Interviewer: The target is a bacterial DUF1820 domain-containing protein.

Target sequence: MTGKTLYRVTFLSHGKVYALYARQVESGRLWGFVEVSDLVFDIHDGLVVDPTEERLRDEFAGTRTLHLPMQSVLRVEEVEKKGPSAIRDATTGEAVVTPFPVPARPR

Starting nanobody sequence: EVQLLESGGGEVQPGGSLRLSCAASGFTDSGDQTSWYRQAPGKQREWVSVIIASILIYYAESVKGRFTISRDNAKNTLYLQMSSLRAEDTAVYYCAKVRLSGDIVSIYWGQGTLVTVKP

This is the structural model for those sequences.
Amino acid sequence: MTGKTLYRVTFLSHGKVYALYARQVESGRLWGFVEVSDLVFDIHDGLVVDPTEERLRDEFAGTRTLHLPMQSVLRVEEVEKKGPSAIRDATTGEAVVTPFPVPARPR
Amino acid sequence: EVQLLESGGGEVQPGGSLRLSCAASGFTDSGDQTSWYRQAPGKQREWVSVIIASILIYYAESVKGRFTISRDNAKNTLYLQMSSLRAEDTAVYYCAKVRLSGDIVSIYWGQGTLVTVKP
């Protein structure tokens, strides 16, 4: 872990806000996607761990690369240490987030 | 509360350049998604470009290679460097910032700055 960049990625998916930790975040090959890989979960021998952390590890088990629409990525932070992974129901505030931009018309 | 103020618009000849600025005040975070949109007269607002954490940058196909988005975190300012301007780039340009506060997802808009490309 020492010497590798760690990102906290906050994104909206299916009415929920996720906060996950990953070692790699980059522009995707697909137009308009963010690629998130090398997800980090705070799991020790699979015993007595945060139930949210364990559930999220299981949700993304087998996911080598998470492809997120760029509009769904709310925030990316470079962090020194892992904090808790999280998932919450999303609530729209004073302004509505547009989940996806309208693409330019093809030519 | 976030407030956004665009500036740098004006008249320019085809092929010219302009740099738009969007000064942010209030609670600002360098990791938040920030974007440029534009609205030509009689048209719907369209997305132009986005930057997230200075490392994720995307452009609409119509502006790719001609426009460059950047951010100066020390000044809380978002930029759009426009070059090789064409008549179809004439529009009011808006910056937008997405912020998550607790469970609430919000988008904040500036008032806009007009760019006119004329022969």
């Amino acid at each position: 872990m020492t010497g590798k960049t760690l990102y906290r990625v906050t994104f909206l998916s299916h009415g929920k806000v996720y906060a996950l930790y990953a070692r790699q975040v980059e522009s995707g090959r697909l137009w308009g996607f963010v690629e998130v890989s090398d997800l980090v979960f705070d799991i020790h021998d699979g015993l007595v761990v945060d139930p949210t952390e364990e559930r999220l590890r299981d949700e993304f088990a087998g996911t080598r690369t998470l492809h997120l629409p760029m509009q769904s990525v709310l925030r990316v932070e470079e962090v020194e240490k892992k904090g808790p992974s999280a998932i919450r129901d999303a609530t729209t505030g004073e302004a509505v987030v547009t989940p996806f931009p309208v693409p330019a018309r093809p030519r | 509360e976030v407030q956004l103020l665009e500036s740098g618009g004006g008249e320019v000849q085809p092929g010219g350049s302009l740099r738009l600025s969007c000064a942010a005040s209030g609670f600002t975070d360098s990791g938040d998604q920030t974007s440029w949109y534009r609205q030509a007269p009689g048209k719907q607002r369209e997305w132009v470009s986005v930057i997230i954490a200075s490392i994720l940058i995307y452009y609409a196909e119509s502006v790719k290679g001609r426009f460059t988005i950047s951010r100066d975190n020390a000044k809380n300012t978002l930029y759009l460097q426009m070059s090789s301007l064409r008549a179809e780039d004439t529009a009011v340009y808006y910056c937008a910032k997405v912020r998550l506060s607790g469970d609430i997802v919000s988008i904040y808009w500036g008032q806009g700055t007009l760019v006119t490309v004329k022969p």

All structures and binding outcomes here are computed predictions, with nothing measured.

Numbering each chain sequentially, what happens when the binder takes Q33R and D103G?

Designer: The pair is predicted to boost binding, and this mutant becomes the template for further swaps. In CDR1, Arg33 keeps glutamine's hydrogen bonds to the backbone of target Met70, Val73 and Leu74. It loses the one to Gln71, but lies against Gln71, Leu74 and Phe100. In CDR3, Gly103 gives up a salt bridge to target Arg88 and a backbone hydrogen bond with Thr91. This mutant alone cannot separate the two effects.

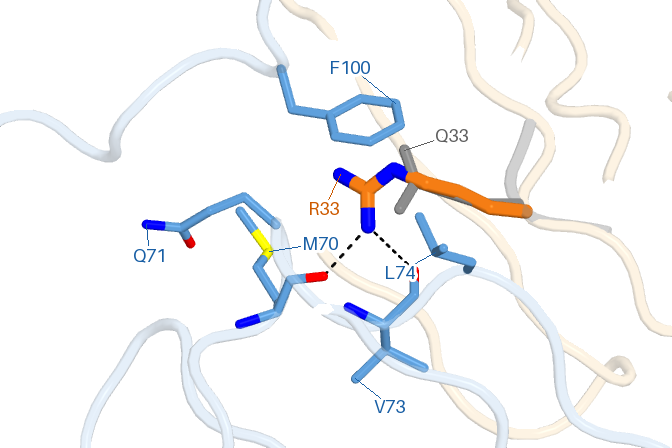
Q33R is shown with the old side chain gray, the new one orange, and target Met70, Gln71, Val73, Leu74 and Phe100 blue. Dashes in these pictures mark polar contacts in a single prediction; the text follows the consensus of the predictions, so the two can differ.

Interviewer: What about L56M, Y58A, L100R and Y108W?

Designer: The modelled interaction gets much weaker, with no reliable placement of the binder. In the template's CDR2, Leu56 and Tyr58 cover a target patch including Val25, Val34 and Met70, while Leu100 in CDR3 meets target Thr10, Leu74 and Arg75. Binder Tyr108 has no steady contact. Losing the ring at 58 or bringing positive charge near Arg75 could each hurt.

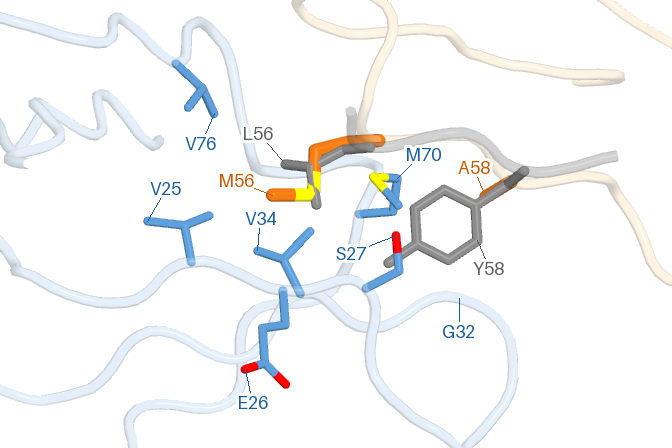
L56M and Y58A appear with target Val25, Glu26, Gly32, Val34 and Met70.

Interviewer: And I52P alone?

Designer: It is predicted to diminish binding sharply. Ile52 in CDR2 rests against target Val73, Arg75 and Val76, whereas the mutant has no dependable pose. Proline has less reach and restricts the backbone, so it may disturb both packing and loop shape.

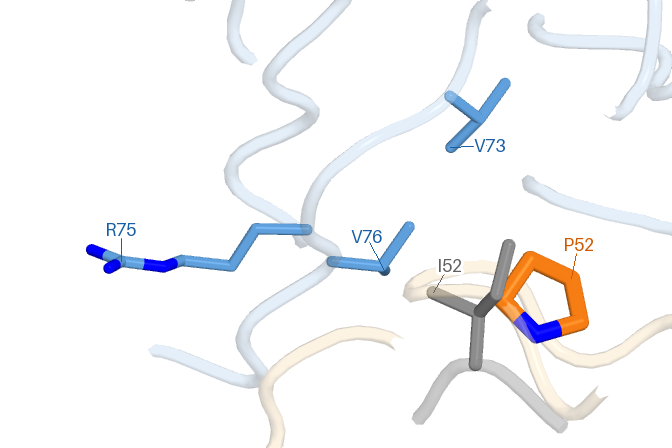
I52P is laid onto the template's pose beside target Val73, Arg75 and Val76.

Interviewer: How do T28G and G103D fare?

Designer: Predicted binding is about the same, so the template stays. Binder position 28 in CDR1 has no steady contact either way. Asp103 restores the salt bridge to target Arg88 without evident benefit, which suggests that Arg33 drives the earlier gain.

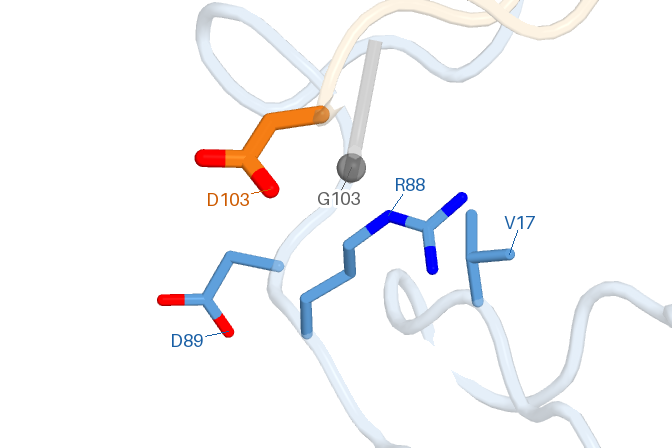
G103D is shown near target Val17, Arg88 and Asp89.

Interviewer: What does the reversal R33Q do?

Designer: It makes the modelled interaction far weaker and leaves the pose uncertain. Glutamine bonds to the target backbone in the starting design, but appears insufficient with Gly103 present. Arginine's longer reach across target Gln71, Leu74 and Phe100 may be the difference.

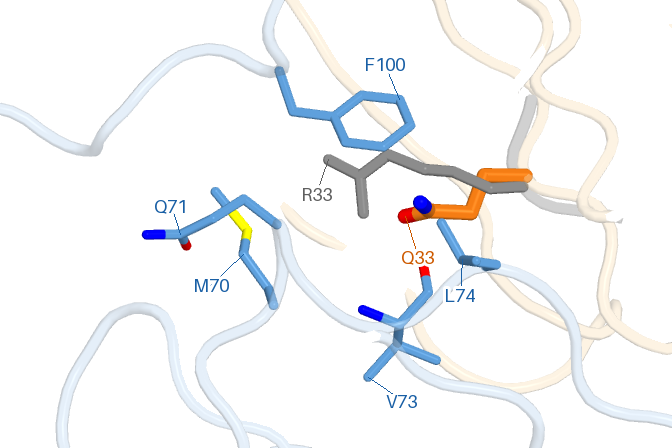
R33Q is overlaid on the template's pose with target Met70, Gln71, Val73, Leu74 and Phe100.

Interviewer: What about R33S with V50A?

Designer: Together they are predicted to diminish binding greatly, and no clear pose emerges. Val50 in CDR2 only grazes target Met70. The likelier cause is that serine cannot span the binder's Arg33 contacts, though the swaps are not separated.

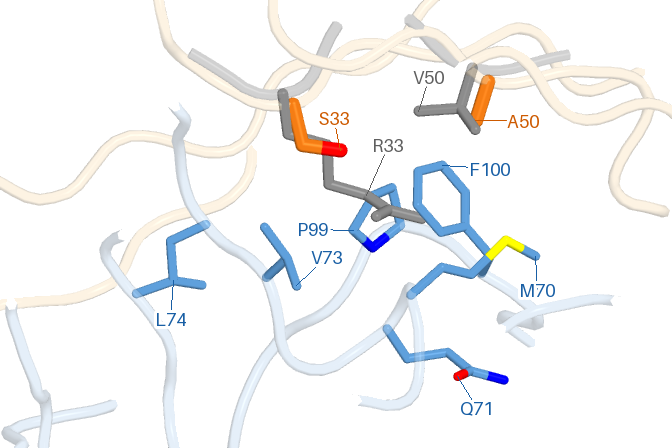
R33S and V50A appear with target Met70, Gln71, Val73, Leu74 and Phe100.

Interviewer: And R33G?

Designer: The modelled interaction gets much weaker, without a trustworthy pose. Glycine could in principle keep the backbone pairing with target Leu74, but it removes all of arginine's side-chain contacts and may loosen CDR1.

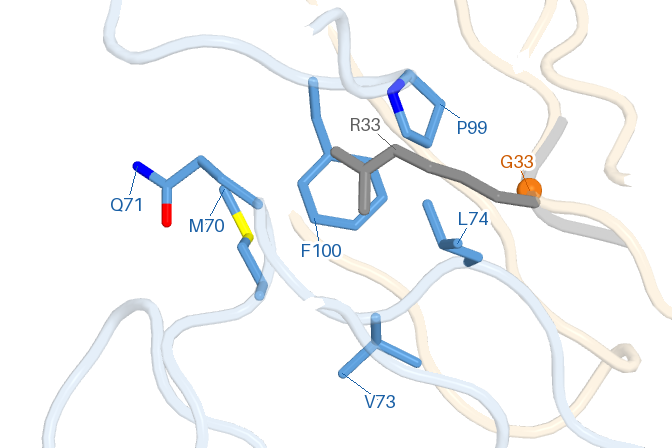
R33G is shown beside target Met70, Gln71, Val73, Leu74 and Phe100.

Interviewer: What comes of D32Y, I52M, I55L and L100M?

Designer: This set is predicted to diminish binding severely, leaving the new contacts unknown. The binder loses the Asp32 charge that pairs with target Arg75. The other swaps reshape side chains facing target Val73, Tyr7 and Leu74, respectively, so no single one can be blamed.

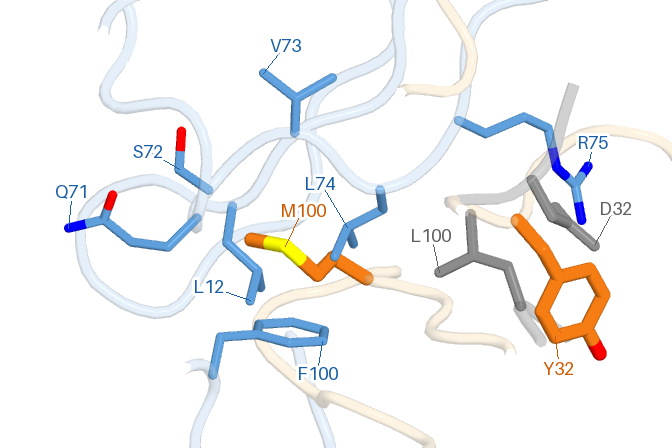
L100M and D32Y are laid onto the template's pose near target Val73, Leu74 and Arg75.

Interviewer: How about R33Q, V98I, V105F and S106L?

Designer: The modelled interaction is far weaker, and the binder finds no convincing position. Its Val98 and Val105 both touch target Leu74 in the template, while Ser106 has no steady partner. Larger CDR3 residues might crowd that spot, but R33Q alone already causes a large loss.

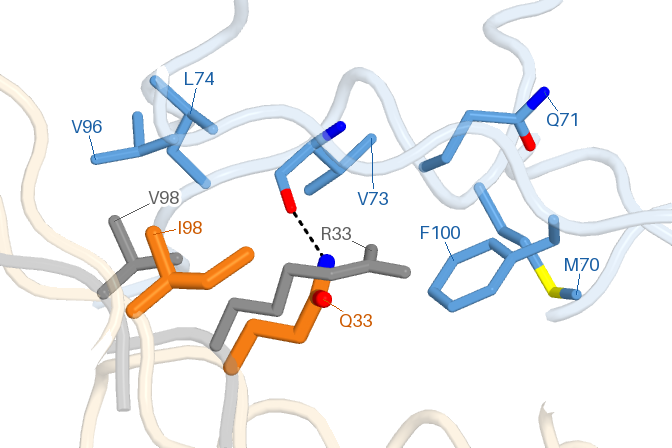
R33Q and V98I appear with target Met70, Leu74, Val96 and Phe100.

Interviewer: What does A53G do?

Designer: It is predicted to boost binding, and joins the template. Ala53 in CDR2 sits against target Val76, which glycine hardly reaches. The contacts do not explain the gain, although glycine may let the loop adopt a more comfortable turn.

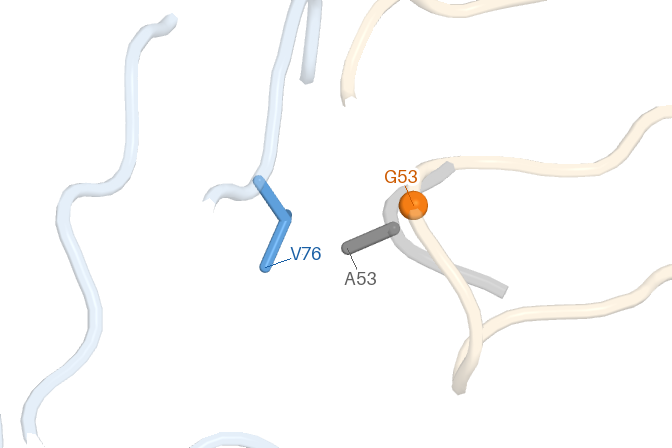
A53G is shown next to target Val76.

Interviewer: And G31S, I55F, Y58F and L100V together?

Designer: The modelled interaction gets stronger, and all four carry forward. Ser31 in CDR1 keeps the backbone pairing with target Val76, adds a hydrogen bond to that backbone, and touches Arg75 and Glu77. In CDR2, Phe55 covers target Tyr7, Val25 and Val76, as isoleucine does. Phe58 loses tyrosine's hydrogen bond to the backbone of target Phe33, but now lies against Ser27 and Phe33 as well as Gly32, Val34 and Met70. The smaller Val100 keeps only target Leu74, releasing Thr10 and Arg75. Aromatic rings plausibly suit these largely nonpolar patches, but the credit belongs to the group.

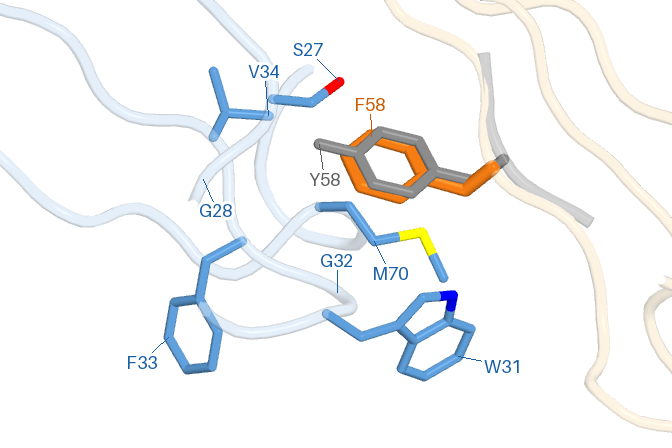
Y58F appears among target Ser27, Gly32, Phe33, Val34 and Met70.

Interviewer: How does R33N fare on this template?

Designer: It is predicted to diminish binding. Asn33 retains hydrogen bonds to the backbone of target Val73 and Leu74, but loses the Met70 bond and the Gln71 contact, probably because it is too short. Binder Gly103 also loses the backbone bond that it makes with target Thr91 in this template.

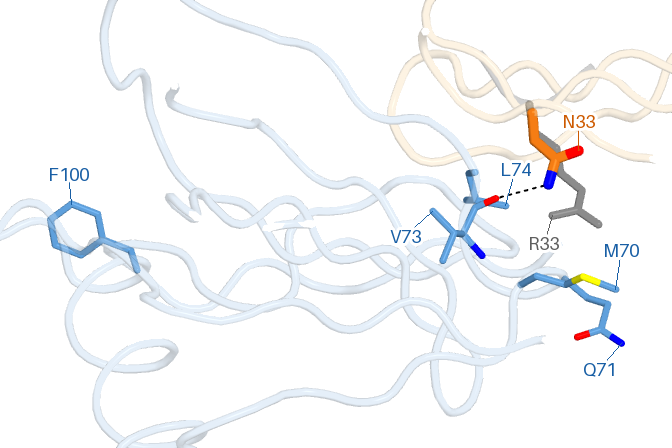
R33N is shown with target Met70, Gln71, Val73, Leu74 and Phe100.

Interviewer: What about G53A, V100L, G103S and I107E?

Designer: The modelled interaction gets weaker, despite added contacts. Ala53 regains target Val76, Leu100 regains target Thr10 and Arg75, and Ser103 and Glu107 bond to the target backbone at Asp89 and Val96, respectively. However, binder Asp29 loses its salt bridge to target Arg75 and approaches the like-charged Glu77, while binder Phe55 leaves Val76. Those changes, or undoing the helpful Gly53, may outweigh the additions.

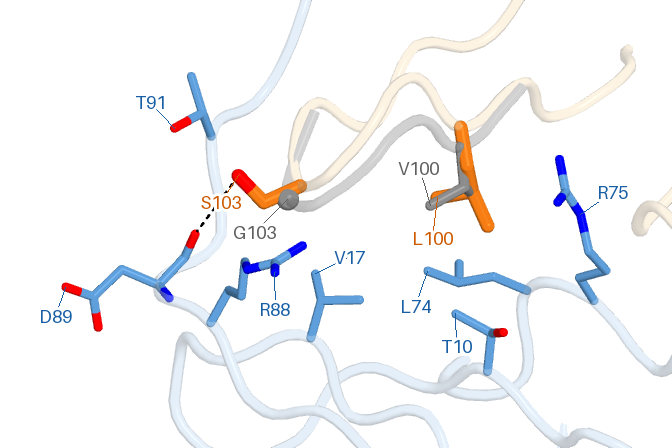
G103S and V100L appear with target Thr10, Leu74, Arg75, Arg88, Asp89 and Thr91.

Interviewer: And D32S, I57T, V100I and I104V?

Designer: Predicted binding holds level, and the template is unchanged. Ser32 touches target Arg75 without aspartate's salt bridge, while Ile100 adds contact with target Thr10 and Arg75, so these effects might cancel. Binder positions 57 and 104 only skim the target before and after.

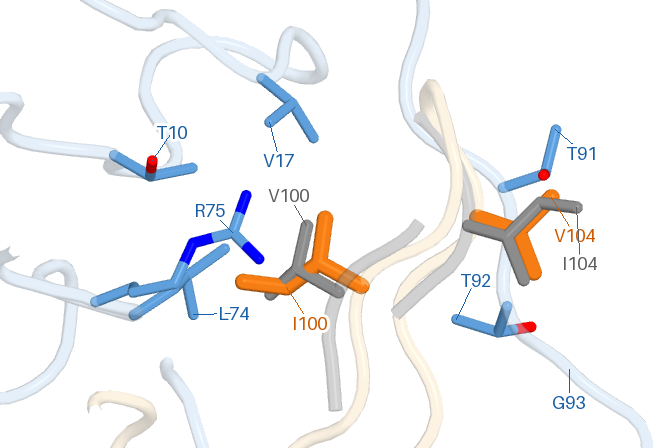
V100I and I104V are shown near target Thr10, Leu74, Arg75, Thr91 and Thr92.

Interviewer: What happens with D29L, R33N, F55Y and G103L?

Designer: They are predicted to diminish binding greatly, and the pose shifts. Leu29 loses the salt bridge to target Arg75, and Asn33 again misses target Met70. Tyr55 hydrogen-bonds to target Tyr7 and the Val25 backbone but leaves Val76. Leu103 trades the target's Thr91 for contacts around Val17 and Arg88. R33N is unfavorable alone, and the lost charge pair or extra bulk may compound it.

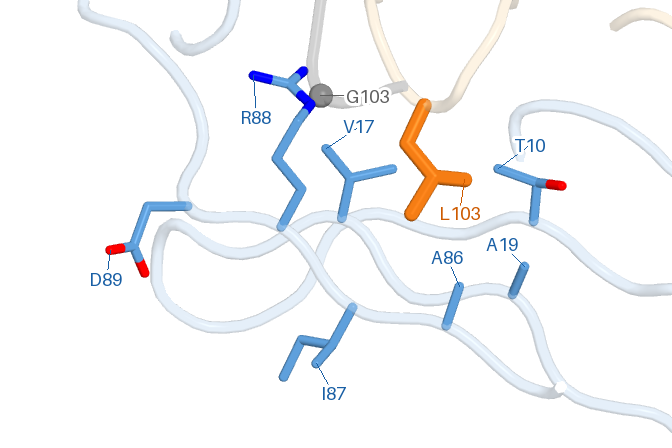
G103L appears beside target Val17, Ala86, Ile87 and Arg88.

Interviewer: What does L56V change?

Designer: The modelled interaction is about as strong, so leucine stays. Binder Leu56 nestles against target Val25, Glu26 and Val34, whereas the shorter valine only brushes that area. Binder Asp32 and Val100 gain packing against target Arg75, which may compensate.

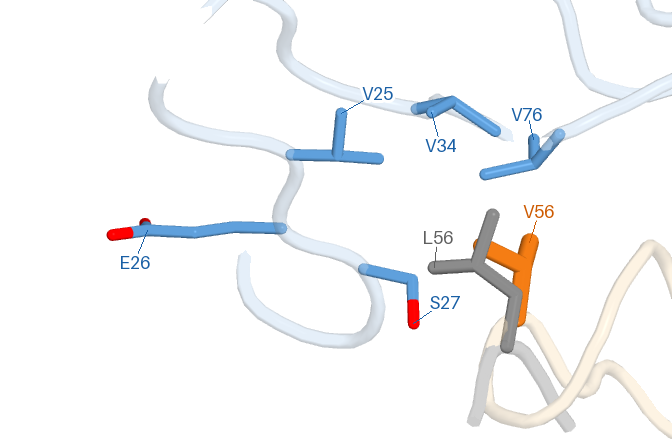
L56V is shown with target Val25, Glu26, Ser27, Val34 and Val76.

Interviewer: How about I52M with R99W?

Designer: That pair is predicted to diminish binding. Met52 keeps target Val73 but loses Arg75, and binder Asp29 comes close to the negative target Glu77. Position 99 in CDR3 has no steady contact with either residue. Branched isoleucine may fit better at 52, though tryptophan could act indirectly.

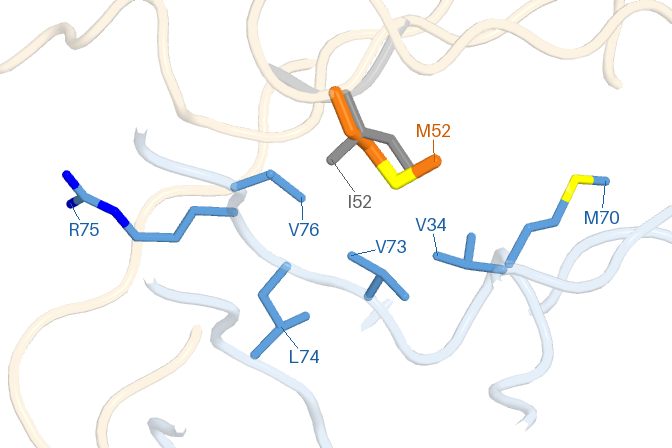
I52M appears near target Val73, Leu74, Arg75 and Val76.

Interviewer: And Y59W?

Designer: Predicted binding is essentially unchanged, and the swap is not kept. At the end of CDR2, Trp59 leans on target Trp31, which tyrosine scarcely reaches, and binder Phe58 also gains contact there. The extra aromatic contact brings no evident advantage.

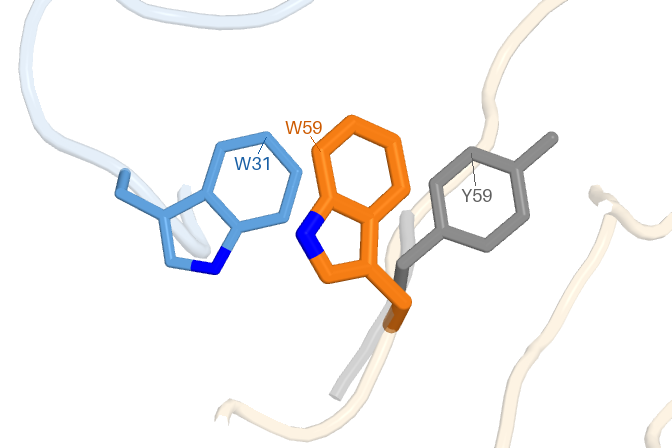
Y59W is shown beside target Trp31.

Interviewer: Which design comes out best overall?

Designer: The template carrying G31S, Q33R, A53G, I55F, Y58F, L100V and D103G. Its modelled interaction is far stronger than the starting design's, and its interface is predicted with confidence.

Final sequence: EVQLLESGGGEVQPGGSLRLSCAASGFTDSSDRTSWYRQAPGKQREWVSVIIGSFLIFYAESVKGRFTISRDNAKNTLYLQMSSLRAEDTAVYYCAKVRVSGGIVSIYWGQGTLVTVKP

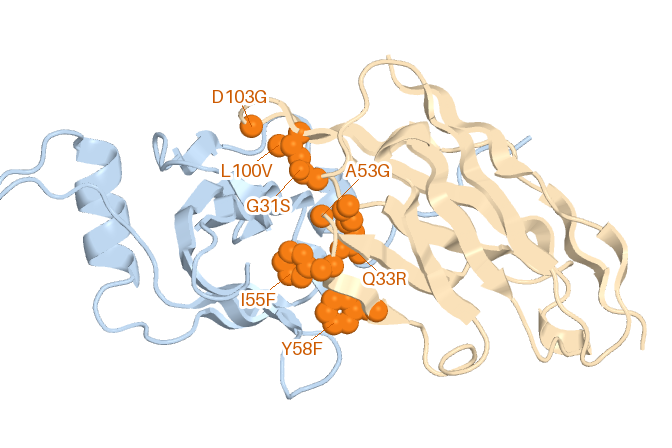
The whole final complex shows the target pale blue, the binder pale orange, and side chains that differ from the start as orange spheres.

Interviewer: What does this target want from a binder?

Designer: The predictions favor a binder that grips the target from Met70 to Val76. The clearest preference is arginine at binder position 33, long enough to combine hydrogen bonds to the target backbone with packing. Binder Ser31 extends the bonding to target Val76, and the acidic Asp29 and Asp32 pair with target Arg75, although Asp32 is replaceable in one combination.

Around that, they favor nonpolar side chains on the binder: branched Ile52, aromatic Phe55 and Phe58, and leucine or valine at 56, with glycine at 53. Valines at 98, 100 and 105 gather around target Leu74, while framework Tyr37 and Trp47 meet target Phe100.

They disfavor shorter residues at 33 and proline at 52. Less certainly, since the evidence comes from combined swaps, they argue against removing the ring at 58 or separating binder Asp29 from target Arg75. Added contacts at the edges do not by themselves boost predicted binding.